An arginine on a loop of interleukin-17C-2, from the pufferfish Takifugu, was the most distinctive residue of this site. The starting design, an 85-residue helical minibinder, surrounded it with backbone hydrogen bonds and a salt bridge, while laying its first helix across the target's strands. All structures here were computed, and every verdict on binding came from assessing those models rather than from measurement.

Target sequence: MTISLGSLLLFGERPLCAGGSQCVSEDEANQRLERFHKNRPTPTFTDHQTTCEKVRQLFEDVAPQLKGEHMRQRSVSPWRYRIDHNINRSPADIAMAECLCKGCILEQKETHDYNSVSVTTHIKVLYKNPCPDDPGKYLMKHEYFKVSVGCICVEPKRSS

Starting binder: GGLSPEQRIYIIQAQIAEIMVRVTQIQYGPGPITPEEKEELRKLLEQLEELERKLDELPDYPSAEDLKEKIRQIKENIRALLAAQ

Predicted starting complex, target first:
């Protein structure tokens, strides 16, 4: 009889020297999610849904504590944060920036002489997915996740 | 001539954007924050303080004030990461 790596006779939480993913218990899956993003604080600058027009109005009347002392009237490329929530992912909560304006706010008016451009990066996240043929067990999968981190105000493209 | 205020602001915007990317990558990095990541955060904090000084040379520009507030918020996030454990 042939002897192969696929001849492991024990059903455990981890294969011995195997190169594949293994279904794990829910407790192990949840422990892996928790360890993946342990002790890194969630950012505290999440905001409610708003629009470019509402931000213009706030800049006319806002108290300093709403926007910070130096920024209440003069944000040129405002953004807000939304929380992207997924309990089957680590991190479960990711702050995502949204540019509020297509142009930029200058002198409390939106101008299209400049464009708001999203700043993005990718992060590695860990997902917990049910195993199709093993009820109550899970596969853990790493994926890259695109994160918008803020906006900048840039010159528009020139025509030739 | 040297760089115009607008050109200086574009350069500072790009430098802030690079810092924002790195801070986000560390914010959502796997496992406990490492000593190497904390050392990088300290260097990024020093870079932000230098950018604030450069922006202070450009008073009364709306975009300079906007960037200073963004820097303040990034610095607060970096300090939270440095205090984590």
């Amino acid at each position: 009889m042939t002897i192969s790596l696929g001849s492991l006779l024990l059903f455990g939480e981890r294969p011995l020297c195997a190169g594949g993913s293994q279904c794990v218990s829910e407790d192990e899956a949840n422990q892996r999610l928790e360890r993946f993003h342990k002790n890194r604080p969630t950012p505290t600058f999440t905001d409610h849904q708003t629009t470019c027009e509402k931000v213009r109005q706030l800049f006319e009347d806002v108290a300093p504590q709403l926007k910070g002392e130096h920024m209440r009237q003069r944000s040129v490329s405002p953004w807000r944060y939304r929380i992207d929530h997924n309990i089957n992912r680590s991190p479960a909560d990711i702050a995502m920036a949204e540019c509020l304006c297509k142009g930029c706010i200058l002198e409390q008016k939106e101008t299209h002489d400049y464009n708001s451009v999203s700043v993005t990066t990718h992060i590695k996240v860990l997902y917990k997915n049910p195993c199709p043929d093993d009820p109550g067990k899970y596969l853990m999968k790493h994926e890259y996740f695109k994160v918008s981190v803020g906006c900048i105000c840039v010159e528009p493209k020139r025509s030739s | 001539g040297g760089l115009s205020p607008e050109q200086r602001i574009y350069i500072i915007q790009a430098q802030i954007a690079e810092i924002m990317v790195r801070v986000t990558q560390i914010q959502y990095g796997p496992g406990p924050i490492t000593p190497e990541e904390k050392e990088e955060l300290r260097k990024l904090l020093e870079q932000l303080e230098e950018l604030e000084r450069k922006l202070d040379e450009l008073p009364d520009y709306p975009s300079a004030e906007d960037l200073k507030e963004k820097i303040r918020q990034i610095k607060e996030n970096i300090r939270a990461l440095l205090a984590a454990q």

Each candidate was built on the baseline, the best design up to that point, and compared with it. All substitutions were in the binder.

The first candidate combined Glu37Met with Arg72Gln, and predicted affinity held steady. Glu37, in the second helix, had formed the salt bridge to target Arg40, which the uncharged methionine only grazed. Position 72, in the third helix, had no lasting target contact with either side chain. The baseline was kept.

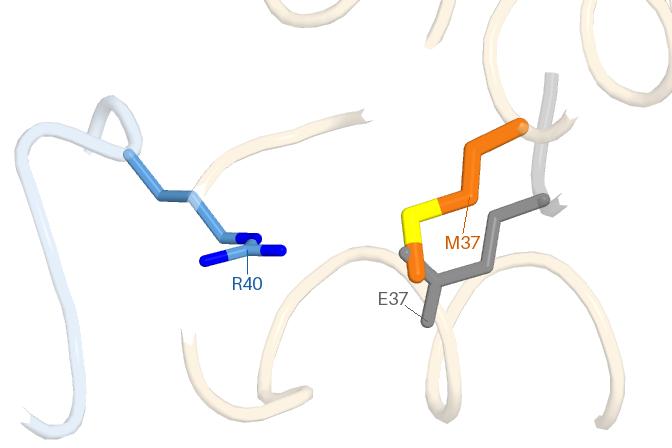
Glu37Met beside target Arg40, with the old side chain gray, the new one orange and target residues blue. The close-ups each come from a single predicted structure, whose polar contacts are dashed; the text goes by what most predictions agree on, which may be fewer bonds.

Tyr28Asp was predicted to bind more weakly. At the end of the first helix, the tyrosine had nestled among target His37, Pro91, Ile94 and Ile123 and hydrogen-bonded to the backbone of Ala95. Aspartate kept none of this, and the binder adopted a different pose. A short, charged side chain was probably a poor match for this largely nonpolar pocket, and tyrosine stayed.

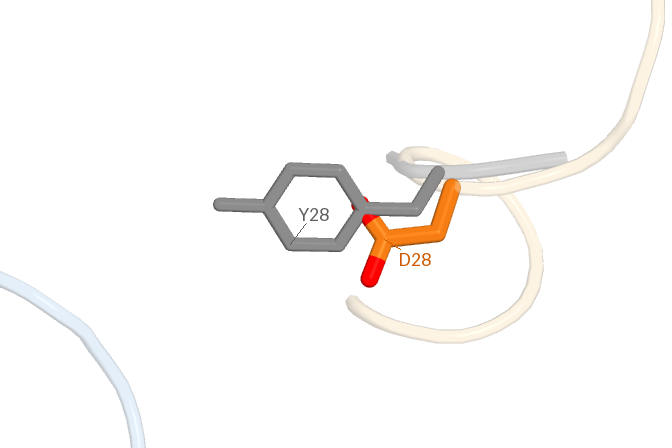
Tyr28Asp, with the old binder laid onto the new pose and no target residue near enough to draw.

Ile33Val with Glu37Gln left predicted binding much as it was. Valine, in the loop after the first helix, still leaned against target Arg40, and glutamine replaced the salt bridge with a hydrogen bond. Both changes thus preserved some hold on the arginine, but neither was adopted.

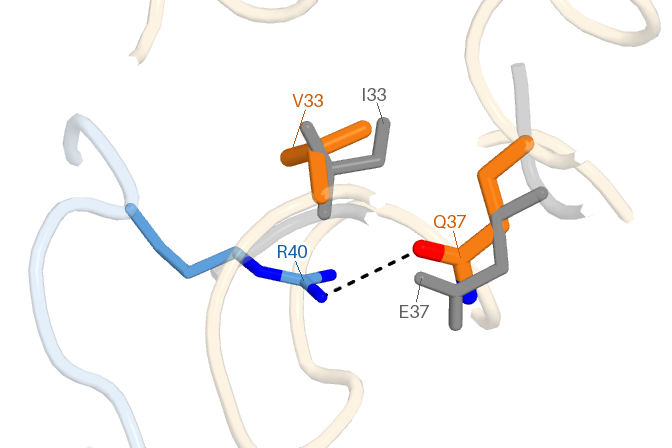
Ile33Val and Glu37Gln around target Arg40.

Tyr10Leu brought a predicted gain. The tyrosine, early in the first helix, had merely brushed target Cys153, Val154 and Glu155, whereas leucine settled against Cys153. A smaller, flexible hydrocarbon side chain may have fitted this strand end better than a rigid ring. This candidate became the baseline.

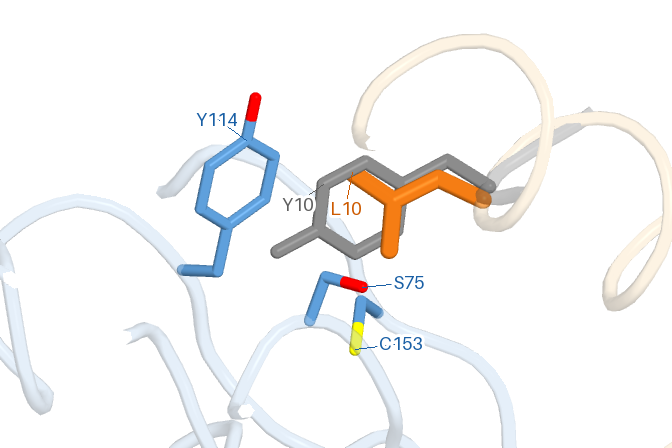
Tyr10Leu near target Ser75, Tyr114 and Cys153, with the old binder laid onto the new pose.

Pairing Ser63Asp with Gln85Asn made no clear difference to predicted affinity. At the start of the third helix, aspartate rested against target Val76 just as serine had. At the binder's C-terminus, asparagine gave up a faint contact with target Asn39. A few contacts came and went elsewhere, and the baseline stood.

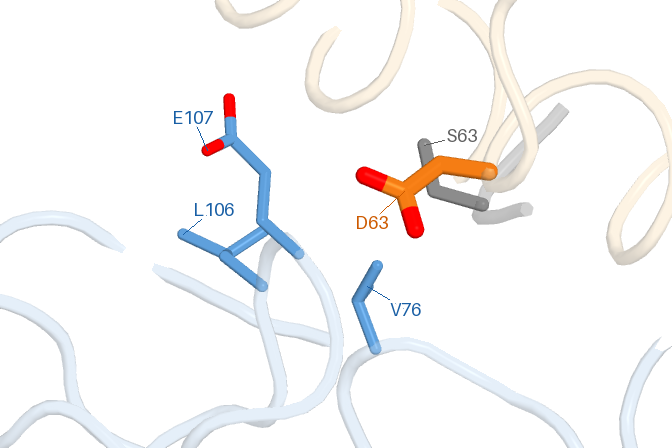
Ser63Asp near target Val76, Leu106 and Glu107, with the old binder laid onto the new pose.

Gln85Asn alone was also neutral in the prediction and was set aside. This time the residue hydrogen-bonded to target Asn39 through its backbone, an interaction that needed no particular side chain. The chain end seemed to contribute little.

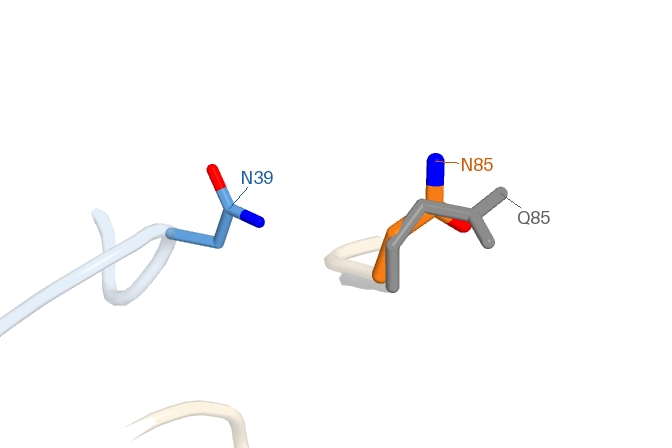
Gln85Asn beside target Asn39.

With Ile9Asp and Val21Tyr, both in the first helix, predicted affinity fell. Aspartate traded a glancing contact with target Ser75 for a salt bridge to Arg74, and tyrosine reached target Thr120 as well as Thr121, valine's partner. Elsewhere, however, binder Gln27 and Asn77 lost target Pro43, and binder Pro30 lost Phe36. The local gains may have come at the cost of seating near the Arg40 loop, though neither substitution could be blamed separately. Both were dropped.

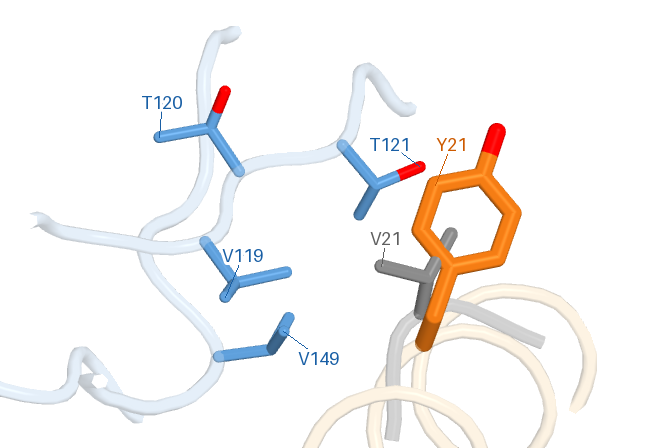
Val21Tyr among target Val119, Thr120, Thr121 and Val149.

Ile19Val had no appreciable effect on predicted binding. Although it lay in the first helix, this position made no steady contact with the target before or after losing a methyl group. Isoleucine remained.

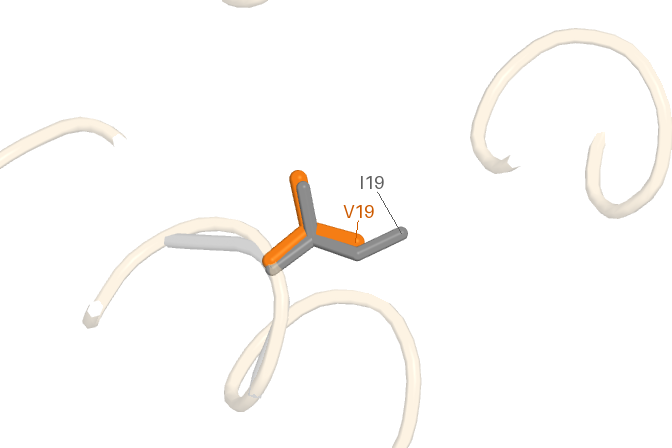
Ile19Val, with no target residue close enough to draw.

The candidate carrying Ser63Asp and Asp66Ser was predicted to bind more tightly. Asp63 kept the contact with target Val76, added Leu106 and hydrogen-bonded to the backbone of Glu107. One turn along the third helix, Ser66 met target Arg74, where Asp66 had lacked a steady partner in the baseline. Since Ser63Asp had brought no gain alongside Gln85Asn, the benefit may have come from Ser66 or from the combination. Both were carried forward.

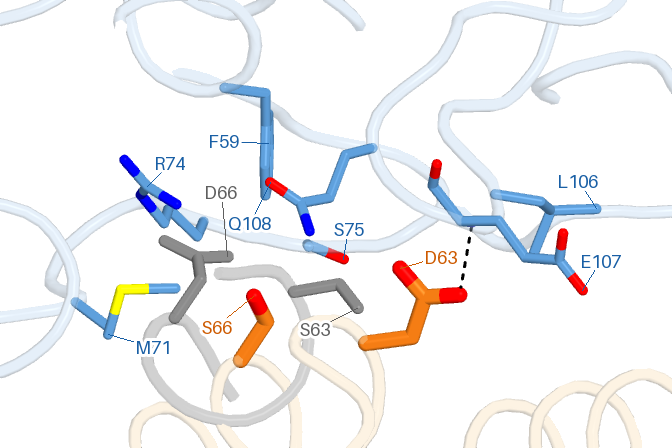
Ser63Asp and Asp66Ser, with target residues including Arg74, Leu106 and Glu107.

Leu10Phe was predicted to impair binding. Phenylalanine touched target Tyr114 and Cys153, as leucine now did, but nearby binder Glu6 lost its contact with Tyr114. Together with the earlier tyrosine, this suggested that an aromatic ring fitted awkwardly here. Leucine was retained.

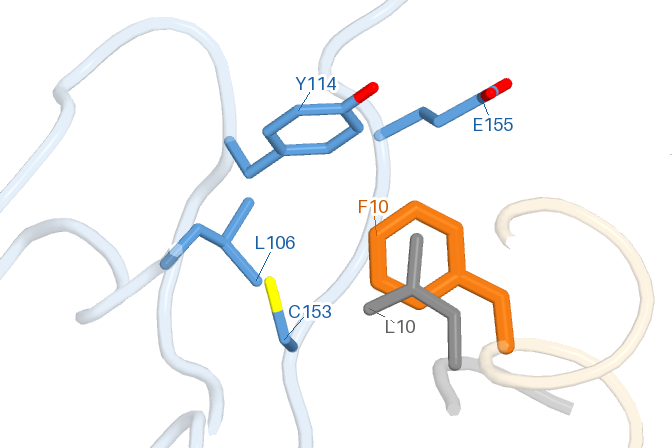
Leu10Phe among target Leu106, Tyr114, Cys153 and Glu155.

Predicted affinity was essentially unchanged by Leu10Met with Ile26Leu. Methionine kept target Tyr114 and Cys153 and extended to Leu106, consistent with a preference for a pliable, nonaromatic side chain. Position 26 bonded to target Arg40 through its backbone, which leucine did equally well. The pair did not displace the baseline.

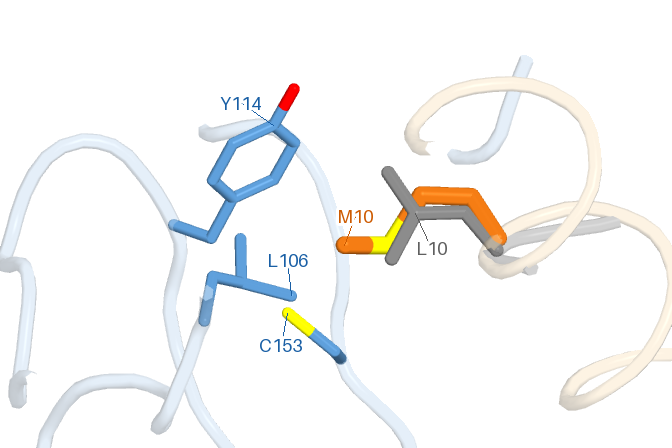
Leu10Met against target Leu106, Tyr114 and Cys153.

Glu37Gln, now on its own, gave a predicted loss and was discarded. The salt bridge to target Arg40 dwindled to a marginal contact, while binder Glu6 lost target Tyr114 and binder Gln13 lost its packing against Cys153. Removing the charge had been tolerated in the earlier paired candidates, so the value of the salt bridge appeared to depend on the rest of the design.

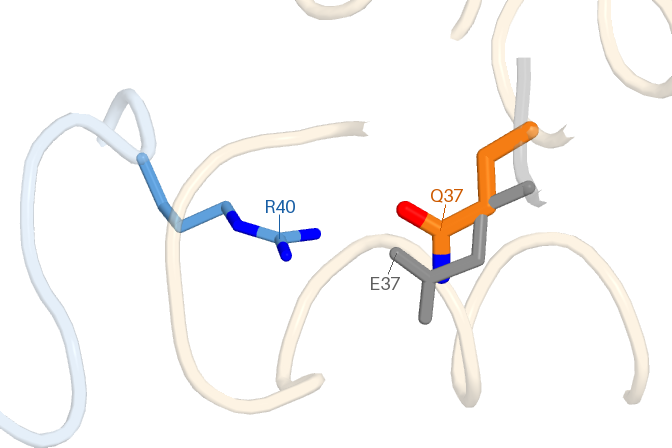
Glu37Gln beside target Arg40.

Met20Leu together with Asp63Ser was predicted to bind about as well as the baseline, which was kept. Leucine covered the same nonpolar patch as methionine, target Trp79 and Val149. Serine gave up target Leu106 and Glu107 and scarcely reached Val76. Unless leucine compensated, those Asp63 contacts were worth less than they appeared.

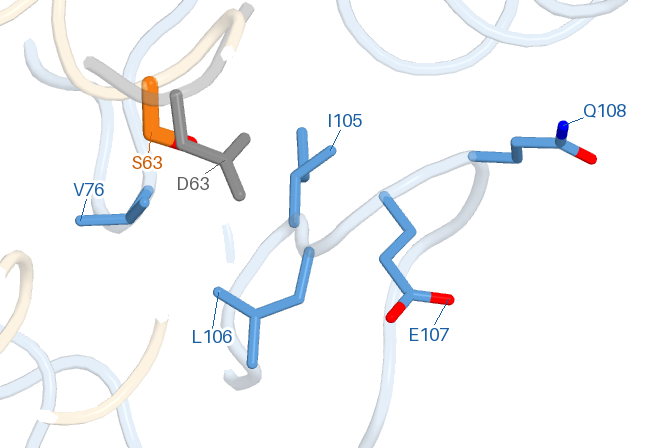
Asp63Ser near target Val76, Ile105, Leu106, Glu107 and Gln108.

Met20Gln with Tyr28Ile caused a large predicted loss, and the binder could no longer be placed on the target with confidence. Glutamine put a polar amide where methionine had met target Trp79 and Val149. Isoleucine lacked both the reach of tyrosine toward target Pro91, Ile94 and Ile123 and a hydroxyl to offer Ala95. Either change could have been responsible, and neither was kept.

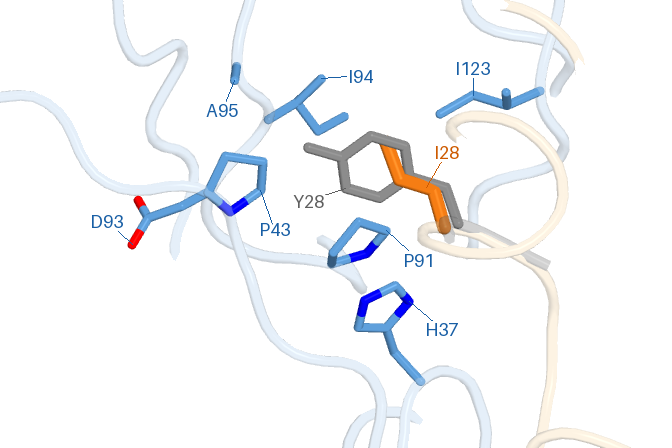
Tyr28Ile, with target residues including Pro91, Ile94, Ala95 and Ile123.

Predicted affinity rose with Lys70Leu. Both side chains lay against target Trp79 from the third helix, but leucine offered the indole ring a wholly nonpolar surface. It may also have relieved repulsion from the nearby target Arg74. Elsewhere, binder Gln13 gained a hydrogen bond to target Ser77. This candidate became the baseline.

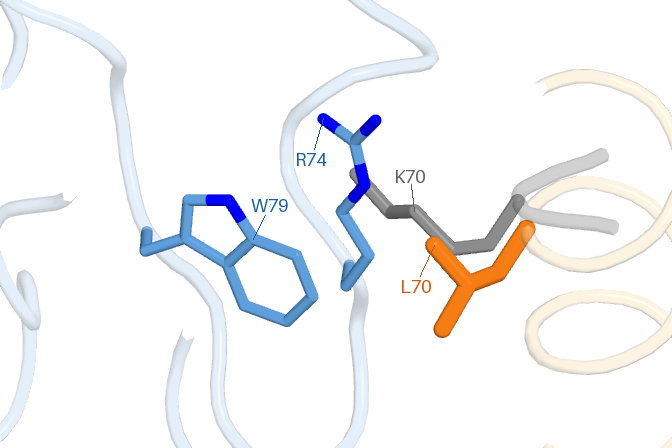
Lys70Leu near target Arg74 and Trp79.

Ala17Lys was predicted to bind far more weakly and was rejected. From the middle of the first helix, alanine had lightly touched target Val119 and Ile152. Lysine pressed against Val119, while binder Glu6 lost Leu106 and Tyr114, including its hydrogen bond to the latter. A long, charged side chain on this nonpolar surface probably pushed the start of the helix out of place.

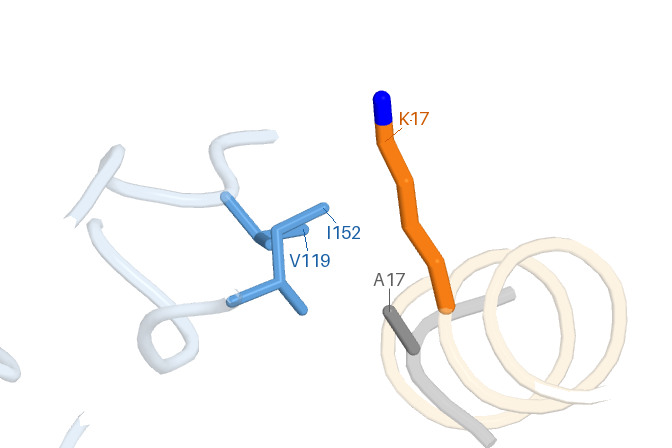
Ala17Lys facing target Val119 and Ile152.

The best design overall carried Tyr10Leu, Ser63Asp, Asp66Ser and Lys70Leu. It had a confidently modelled interface and was predicted to bind far more tightly than the starting design.

Final binder: GGLSPEQRILIIQAQIAEIMVRVTQIQYGPGPITPEEKEELRKLLEQLEELERKLDELPDYPDAESLKELIRQIKENIRALLAAQ

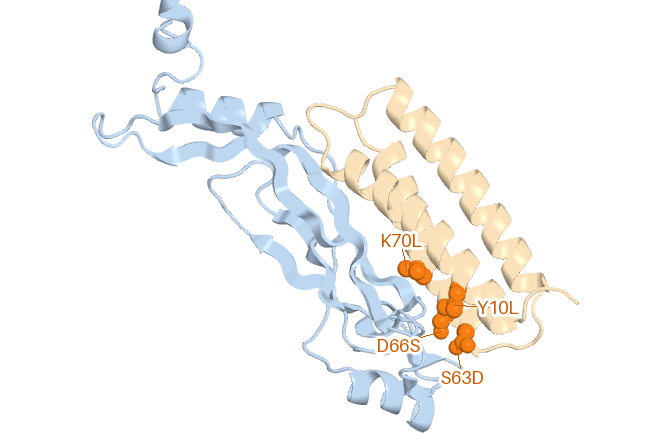
The final complex, with the target pale blue, the binder pale orange and the side chains that differ from the start as orange spheres.

The predictions favored a binder that matched the target's nonpolar patches in both size and chemistry. Along the first helix, this meant leucine or perhaps methionine at position 10 against target Tyr114 and Cys153, a small alanine at 17, and methionine or leucine at 20 against Trp79 and Val149. Tyr28 filled the pocket of target Pro91, Ile94 and Ile123 while bonding to Ala95. The binder backbone at 26 and from 29 to 32 held target Arg40, with glutamate the safest choice at 37. In the third helix, the models favored leucine at 70 against target Trp79, and Ser66 introduced with Asp63, although the aspartate's own contribution was uncertain.

The predictions argued against aromatic rings at 10, lysine at 17 or 70, and aspartate at 28. They also disfavored Asp9 with Tyr21 and Gln20 with Ile28, each tested only as a pair. New contacts at a substituted position did not ensure a predicted gain, particularly when established ones elsewhere were lost.